User: How does this starting minibinder sit on its target, a SKP1-like protein from land plants?

Target: MSSTRSIILKSSDGESFEVEEAVALESQTIKHMIEDECADDGIPLPNVTSRILSKVIEYCKKHVDADRASSVADDDLKAWDAEFVKVDQATLFDLILAANYLNIKGLLDLTCQTVADIIKGKTPEEIRKTFNIKNDFTPEEEEEVRRENQWAFE

Starting design: DKKEELRILLALFIFLLPHFANKINDELDAEAFDLKEDFDNGDDDDDVIDGIKDLLKKFKPKISGESPEDKKFFYALVHLFQTIQRLRRKQ

Folding the sequences together gives this model.
């Protein structure tokens, strides 16, 4: 059975992760490598650290298990996802980058929605503070950009 | 470093665009995805920023019938874009 096959994933910092093939197939990038028979010696992921890869694998495994269990309530999985993204912003951004490079649609949607929730209703100053961007803009520079974008608020 | 801050915010914006567009309109979703591909392929920052502005202008007439939450998200995207524009001018 294809679901019993194991795939080795190699993080950028040299750690190997053995995962069930079904879990690896949540990534379209990894799926293509498996289909091209490029997985025999492990699949190197040069831009994903072991810390981030372990979290990606956790997400993928939870969602594979939920799909198989058919009795898992949609609200229970949503609650798990909500807890999963309770991470600092640097980790959240690293997850977005990893989800994008690995083509994991569900993870990308979840992490992007989390960012959307963080910025929703915020002013430019609040957004700047949220992302730790130093305010070295003059009032004149701020007003010019505000006027350039006034069309959005009309 | 202002250059790094700009690149981080551009990446964030570009990844958010298809997520928002998907909720609004299939044609805009396709345009947002195309812009994301341009960014991923290393297009010039100024061209990407121009593409973002053009796409936001196309979103504007589509949000009038959307939920209050989607309207707030649109305004947050415009505010994030303003931050990007200010960072670019400091380059």

Expert: The structures and binding changes described here are all computed, not measured. The binder's first helix lies against target residues including Phe93, Val115 and Phe131. Its second reaches Asn100, its third rests on Trp151, and its fourth runs past Ile119, Ile127, Val145 and Phe153.

User: In the binder's fourth helix, Thr83 only grazes target Pro124, Ile127 and Ile133. Is threonine 83 to isoleucine enhancing, neutral or detrimental for affinity?

Expert: Enhancing, by prediction, so this candidate becomes the current lead. Ile83 packs against target Pro124, Ile127 and Arg128. A larger, nonpolar side chain probably suits this mostly hydrophobic patch, although binder His79 loses a hydrogen bond.

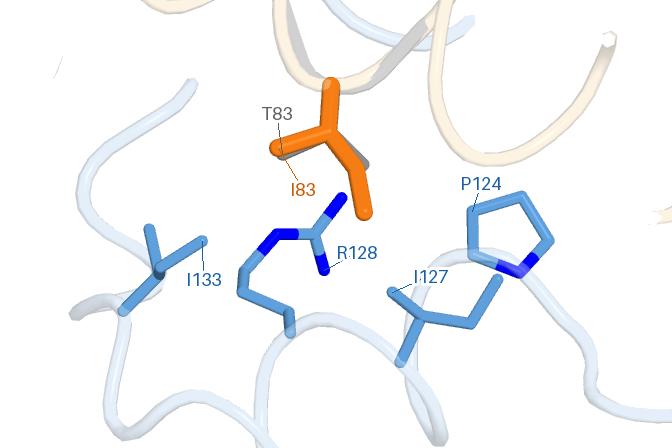
Threonine 83 to isoleucine, old side chain gray and new orange, with target Pro124, Ile127, Arg128 and Ile133 in blue. The close-ups each come from a single predicted structure, whose polar contacts are dashed; only those that persist from model to model count as bonds in the text.

User: Binder Lys36 hydrogen-bonds to target Asn100, and binder Tyr75 rests on target Phe153. Is lysine 36 to isoleucine with tyrosine 75 to serine favourable?

Expert: No, it is predicted to be strongly unfavourable. Both replacements scarcely reach those partners. The lost hydrogen bond, the lost aromatic packing or both could be responsible.

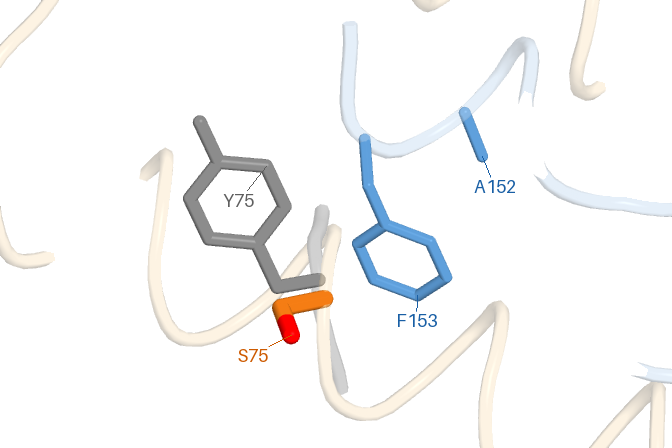
Tyrosine 75 to serine, beside target Ala152 and Phe153.

User: Binder Gln82 lies against target Val145 and Asn149. Would glutamine 82 to methionine outcompete the current lead?

Expert: Plausibly not; they look evenly matched in the predictions. Met82 adds target Arg146 and Phe153, while binder Leu9 leaves target Phe131. The wider contact brings no evident gain.

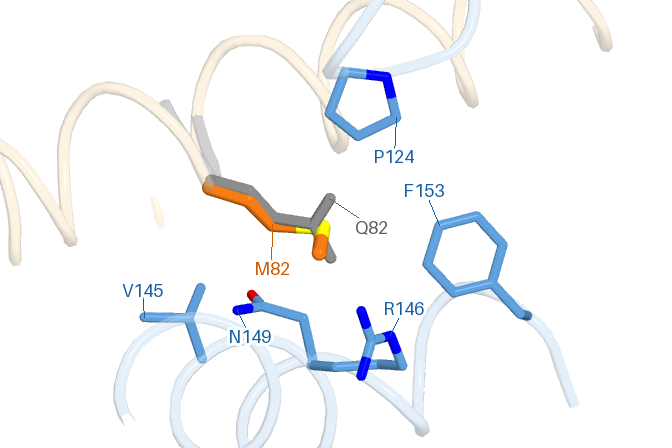
Glutamine 82 to methionine, among target Val145, Arg146, Asn149 and Phe153.

User: In the binder's first helix, Ile8 touches target Phe93. Is binding better after isoleucine 8 to phenylalanine, or not?

Expert: Better, yes, as modelled, and Phe8 joins Ile83 in the current lead. The ring reaches both target Phe93 and Phe131, plausibly a good fit between aromatic neighbours. Binder His79 also regains its hydrogen bond to the backbone of target Lys122.

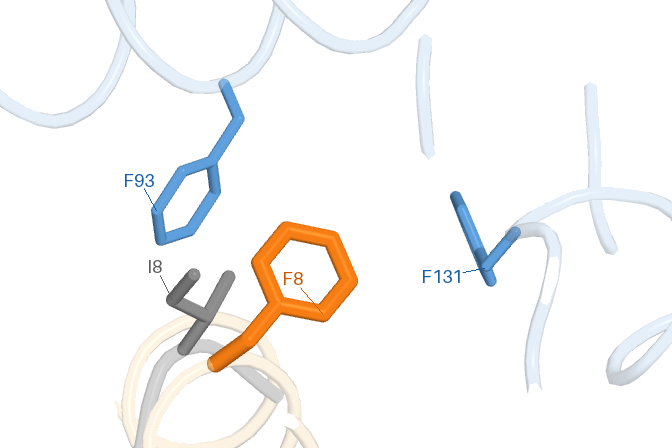
Isoleucine 8 to phenylalanine, with target Phe93 and Phe131.

User: Lys57, in the binder's third helix, leans on target Trp151. Is lysine 57 to valine harmful or helpful?

Expert: Neither, the predictions suggest. Valine keeps that contact, and binder Phe74 also meets the tryptophan, so the lysine's charge seems unnecessary.

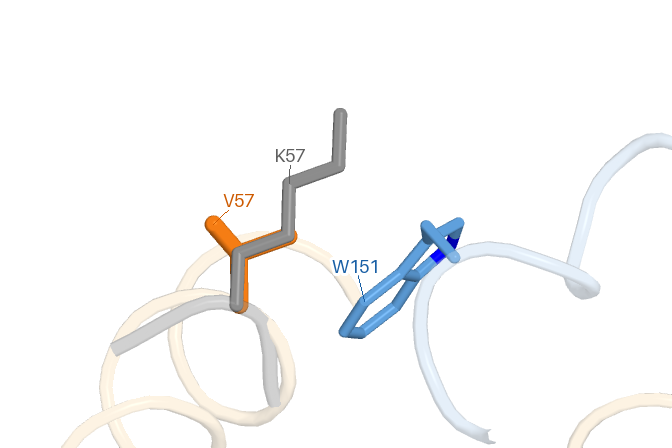
Lysine 57 to valine, against target Trp151.

User: Binder Gln85 touches target Val145 and hydrogen-bonds to Asn149. Would you keep or drop glutamine 85 to threonine?

Expert: Either way; predicted binding doesn't shift, and the current lead stands. Threonine retains the packing without the hydrogen bond, which apparently contributes little.

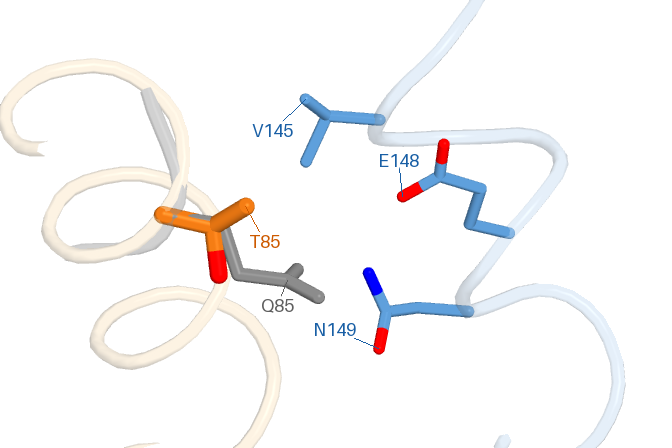
Glutamine 85 to threonine, near target Val145, Glu148 and Asn149.

User: Binder Leu16 sits against target Cys112 and Val115, and binder Leu56 against target Trp151. How would you classify leucine 16 to phenylalanine with leucine 56 to valine?

Expert: Highly detrimental to computed affinity. Both keep their partners and Phe16 adds target Ala116, while binder Lys90 loses a hydrogen bond. The ring may crowd the target helix, or valine may cover the tryptophan less well; this candidate cannot separate the two.

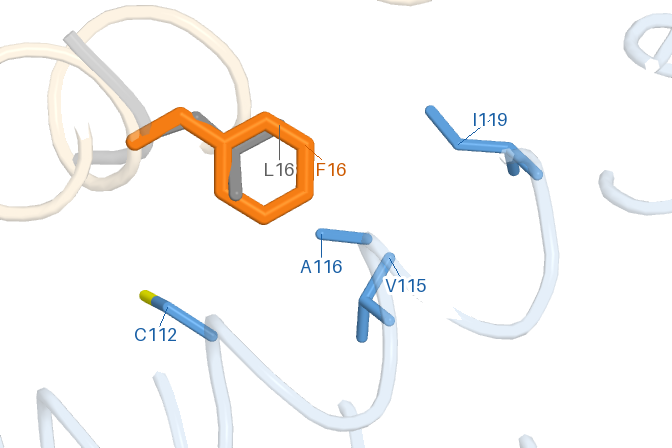
Leucine 16 to phenylalanine, facing target Cys112, Val115, Ala116 and Ile119.

User: At that same contact with target Cys112 and Val115, is leucine 16 to arginine alone a favourable mutation?

Expert: No, very unfavourable in the model. Arg16 keeps target Cys112 and hydrogen-bonds to Gln113, but loses Val115, and binder His19 loses its hold on target Cys112 and Gln113. A long, charged side chain probably fits this nonpolar spot poorly and disturbs its neighbour.

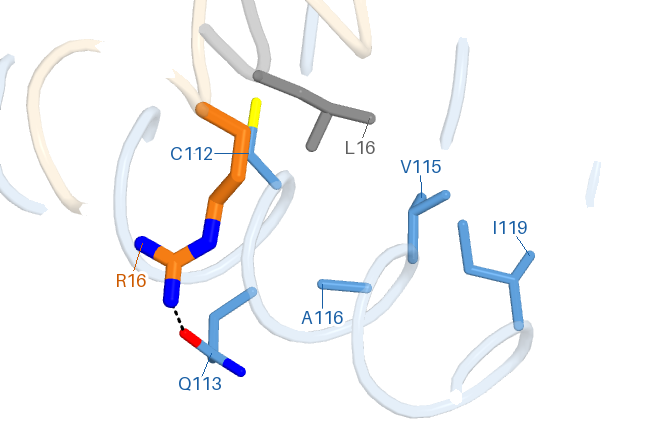
Leucine 16 to arginine, by target Cys112, Gln113 and Val115.

User: Would leucine 56 to arginine, where the binder rests on target Trp151, outcompete the current lead?

Expert: No, it is expected to lose. Arg56 still touches the tryptophan and hydrogen-bonds to target Asn149, but binder Lys57 comes off the ring. Leucine likely gives nonpolar cover that new polar contacts cannot replace.

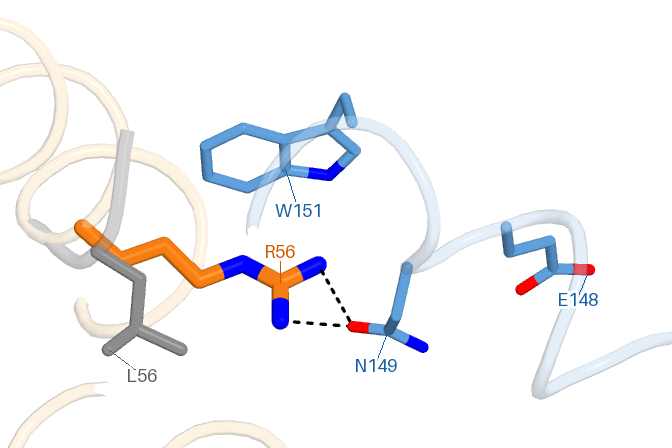
Leucine 56 to arginine, with target Glu148, Asn149 and Trp151.

User: Early in the binder's first helix, Glu5 meets target Ile133. Does glutamate 5 to asparagine make binding better?

Expert: Not better; predicted binding is essentially unchanged. The shorter Asn5 only brushes that isoleucine, and binder Leu87 loses touch with it, suggesting that both contacts are minor.

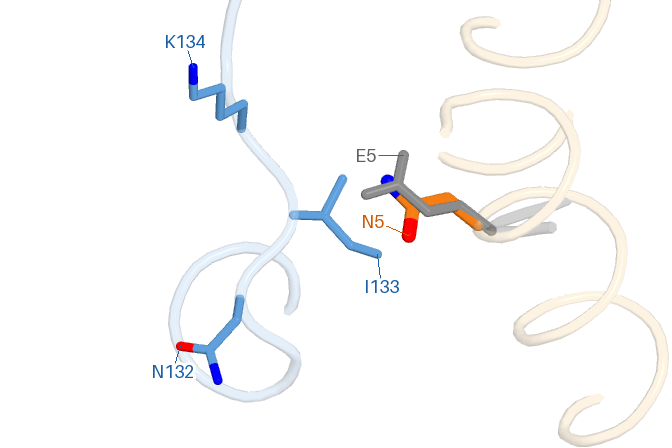
Glutamate 5 to asparagine, alongside target Asn132, Ile133 and Lys134.

User: Binder Lys60 lies on target Trp151 and Ala152 and hydrogen-bonds to the backbones of Ala152 and Glu154. Does lysine 60 to arginine help or harm?

Expert: Neither, going by the model. Arginine reproduces those contacts, as seems reasonable for another long, positive hydrogen-bond donor.

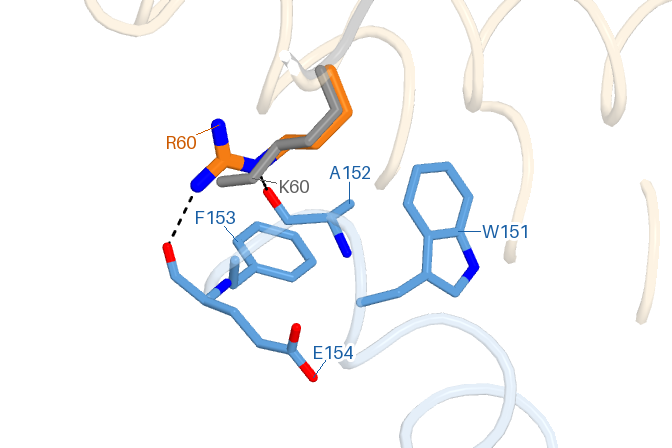
Lysine 60 to arginine, beside target Trp151, Ala152 and Glu154.

User: Binder Leu12 nestles among target Phe93, Val115 and Phe131. Keep leucine 12 to alanine, or drop it?

Expert: Drop it; predicted binding suffers badly. Ala12 reaches only target Phe93, probably leaving a hollow in a hydrophobic cluster that leucine fills.

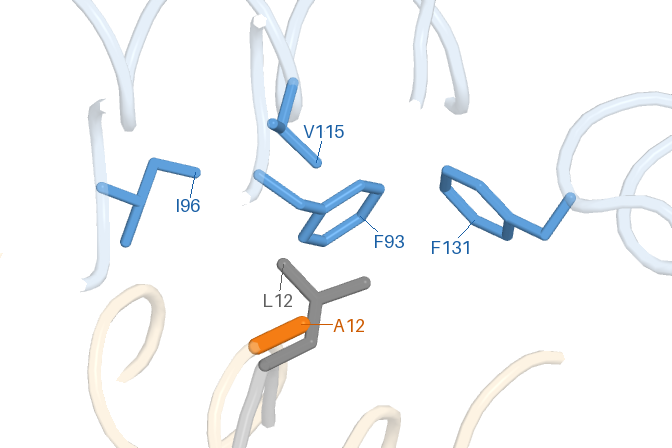
Leucine 12 to alanine, amid target Phe93, Ile96, Val115 and Phe131.

User: Binder His79 hydrogen-bonds to the backbone of target Lys122 and touches Thr123, Pro124 and Phe153. Classify the effect of histidine 79 to tryptophan.

Expert: Severely detrimental, by prediction. Trp79 contacts target Pro124, Ile127 and Phe153, but the hydrogen bond goes and binder Ile83 leaves the proline. Bulk may be the larger problem, since the isoleucine 83 candidate improves despite losing the same bond.

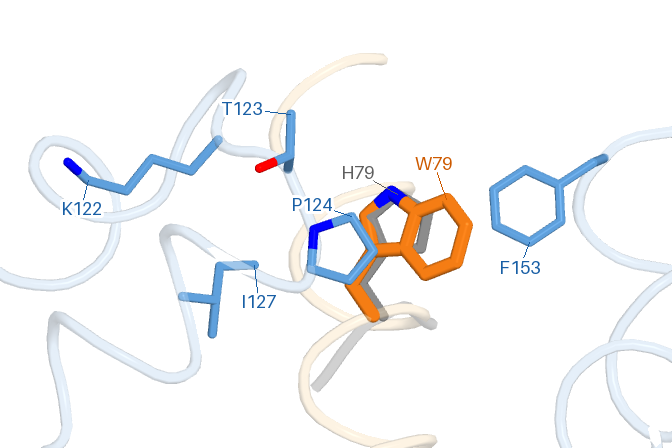
Histidine 79 to tryptophan, among target Lys122, Pro124, Ile127 and Phe153.

User: Binder Arg86 stretches across target Phe137, Glu142 and Val145. Could you say whether arginine 86 to alanine is favourable?

Expert: It is modelled as neutral, neither favourable nor harmful. Ala86 retains only target Phe137, so the arginine's longer reach appears dispensable.

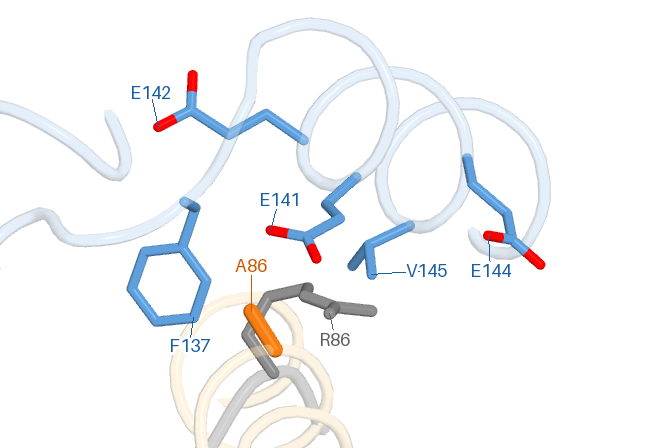
Arginine 86 to alanine, near target Phe137, Glu142 and Val145.

User: Back at the binder's contact with target Trp151, would lysine 57 to asparagine beat the current lead?

Expert: Plausibly not; the predictions put them about level. Asn57 still meets the ring, while binder Lys60 trades its backbone hydrogen bond with target Glu154 for a salt bridge. As with valine, position 57 seems tolerant.

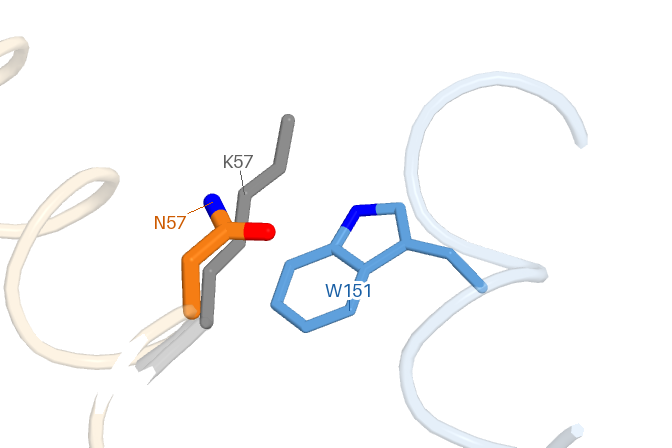
Lysine 57 to asparagine, against target Trp151.

User: Near the binder's end, Lys90 touches target Phe137, hydrogen-bonds to the Asp136 backbone and forms a salt bridge with Glu141. Is binding better after lysine 90 to asparagine?

Expert: No, computed binding is about the same. Asn90 keeps only target Phe137. The lost polar links may be worth little because water competes for them.

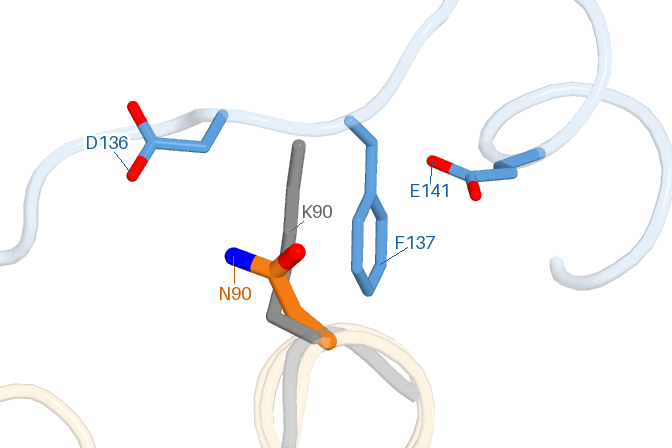
Lysine 90 to asparagine, with target Asp136, Phe137 and Glu141.

User: In the current lead, Glu69 of the fourth helix just skims target Lys120. Is glutamate 69 to glycine harmful or helpful?

Expert: Apparently neither, as predicted. Gly69 is also in only faint contact, so there is probably little to lose.

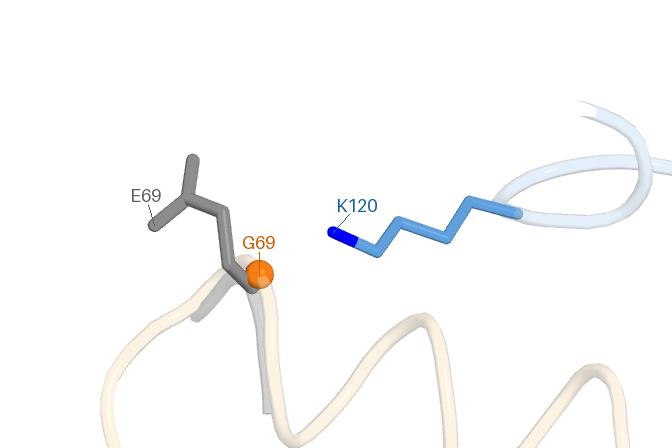
Glutamate 69 to glycine, near target Lys120.

User: Binder Lys2 forms a salt bridge with target Asp136, and binder Phe15 covers target Ile96, Leu97 and Asn100. Would you keep lysine 2 to arginine with phenylalanine 15 to leucine?

Expert: Keep it; predicted binding improves, and both enter the current lead. Arg2 retains the salt bridge and adds a hydrogen bond to the backbone of target Lys134. Leu15 holds target Ile96 and Asn100 but releases Leu97. Nearby packing shifts, with binder Leu9 replacing Phe8 on target Phe131. The new bond or the repacking could explain the gain, but neither mutation is tested alone.

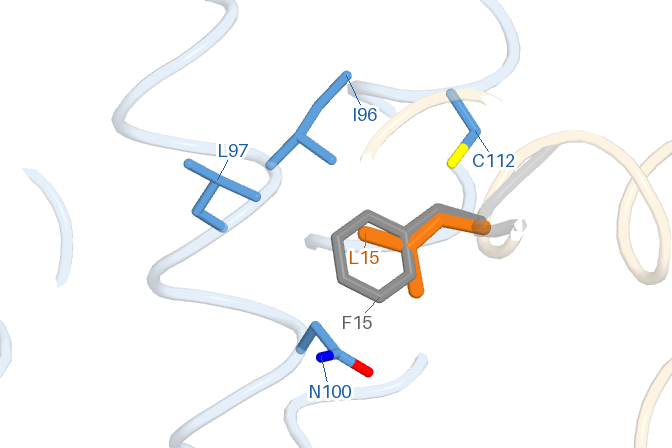
Phenylalanine 15 to leucine, facing target Ile96, Leu97, Asn100 and Cys112.

User: Which design is best overall, and what does this target want from a binder?

Expert: That last candidate, predicted to bind far better than the start. It carries threonine 83 to isoleucine, isoleucine 8 to phenylalanine, lysine 2 to arginine and phenylalanine 15 to leucine.

Final design: DRKEELRFLLALFILLLPHFANKINDELDAEAFDLKEDFDNGDDDDDVIDGIKDLLKKFKPKISGESPEDKKFFYALVHLFQIIQRLRRKQ

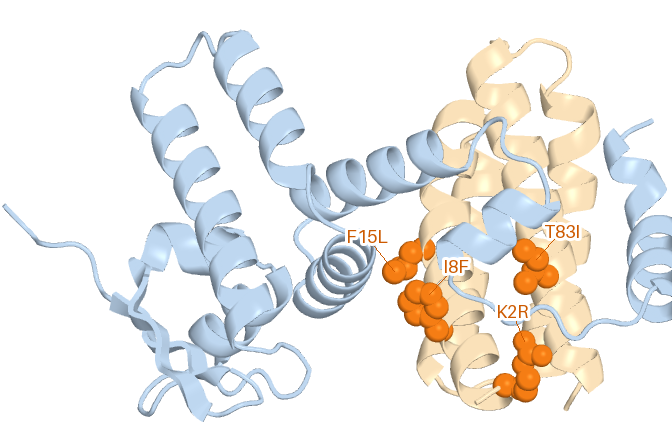
The final complex, target pale blue and binder pale orange, with side chains that differ from the start as orange spheres.

The predictions favour well-fitted nonpolar side chains on the binder: Phe8 by target Phe93, Leu12 by target Phe131, Leu16 against target Cys112 and Val115, Leu56 on target Trp151, and Ile83 by target Ile127. They also favour histidine over tryptophan at binder position 79. Binder Arg2 and Leu15 are supported only as a pair, as is keeping Lys36 and Tyr75. Binder positions 5, 57, 60, 69, 82, 85, 86 and 90 each tolerate the replacements tried, without gain.

The predictions argue against shrinking binder Leu12, putting arginine at 16 or 56, or combining phenylalanine at 16 with valine at 56. Matching side-chain size to the target's hydrophobic patches appears to matter more than simply adding contacts.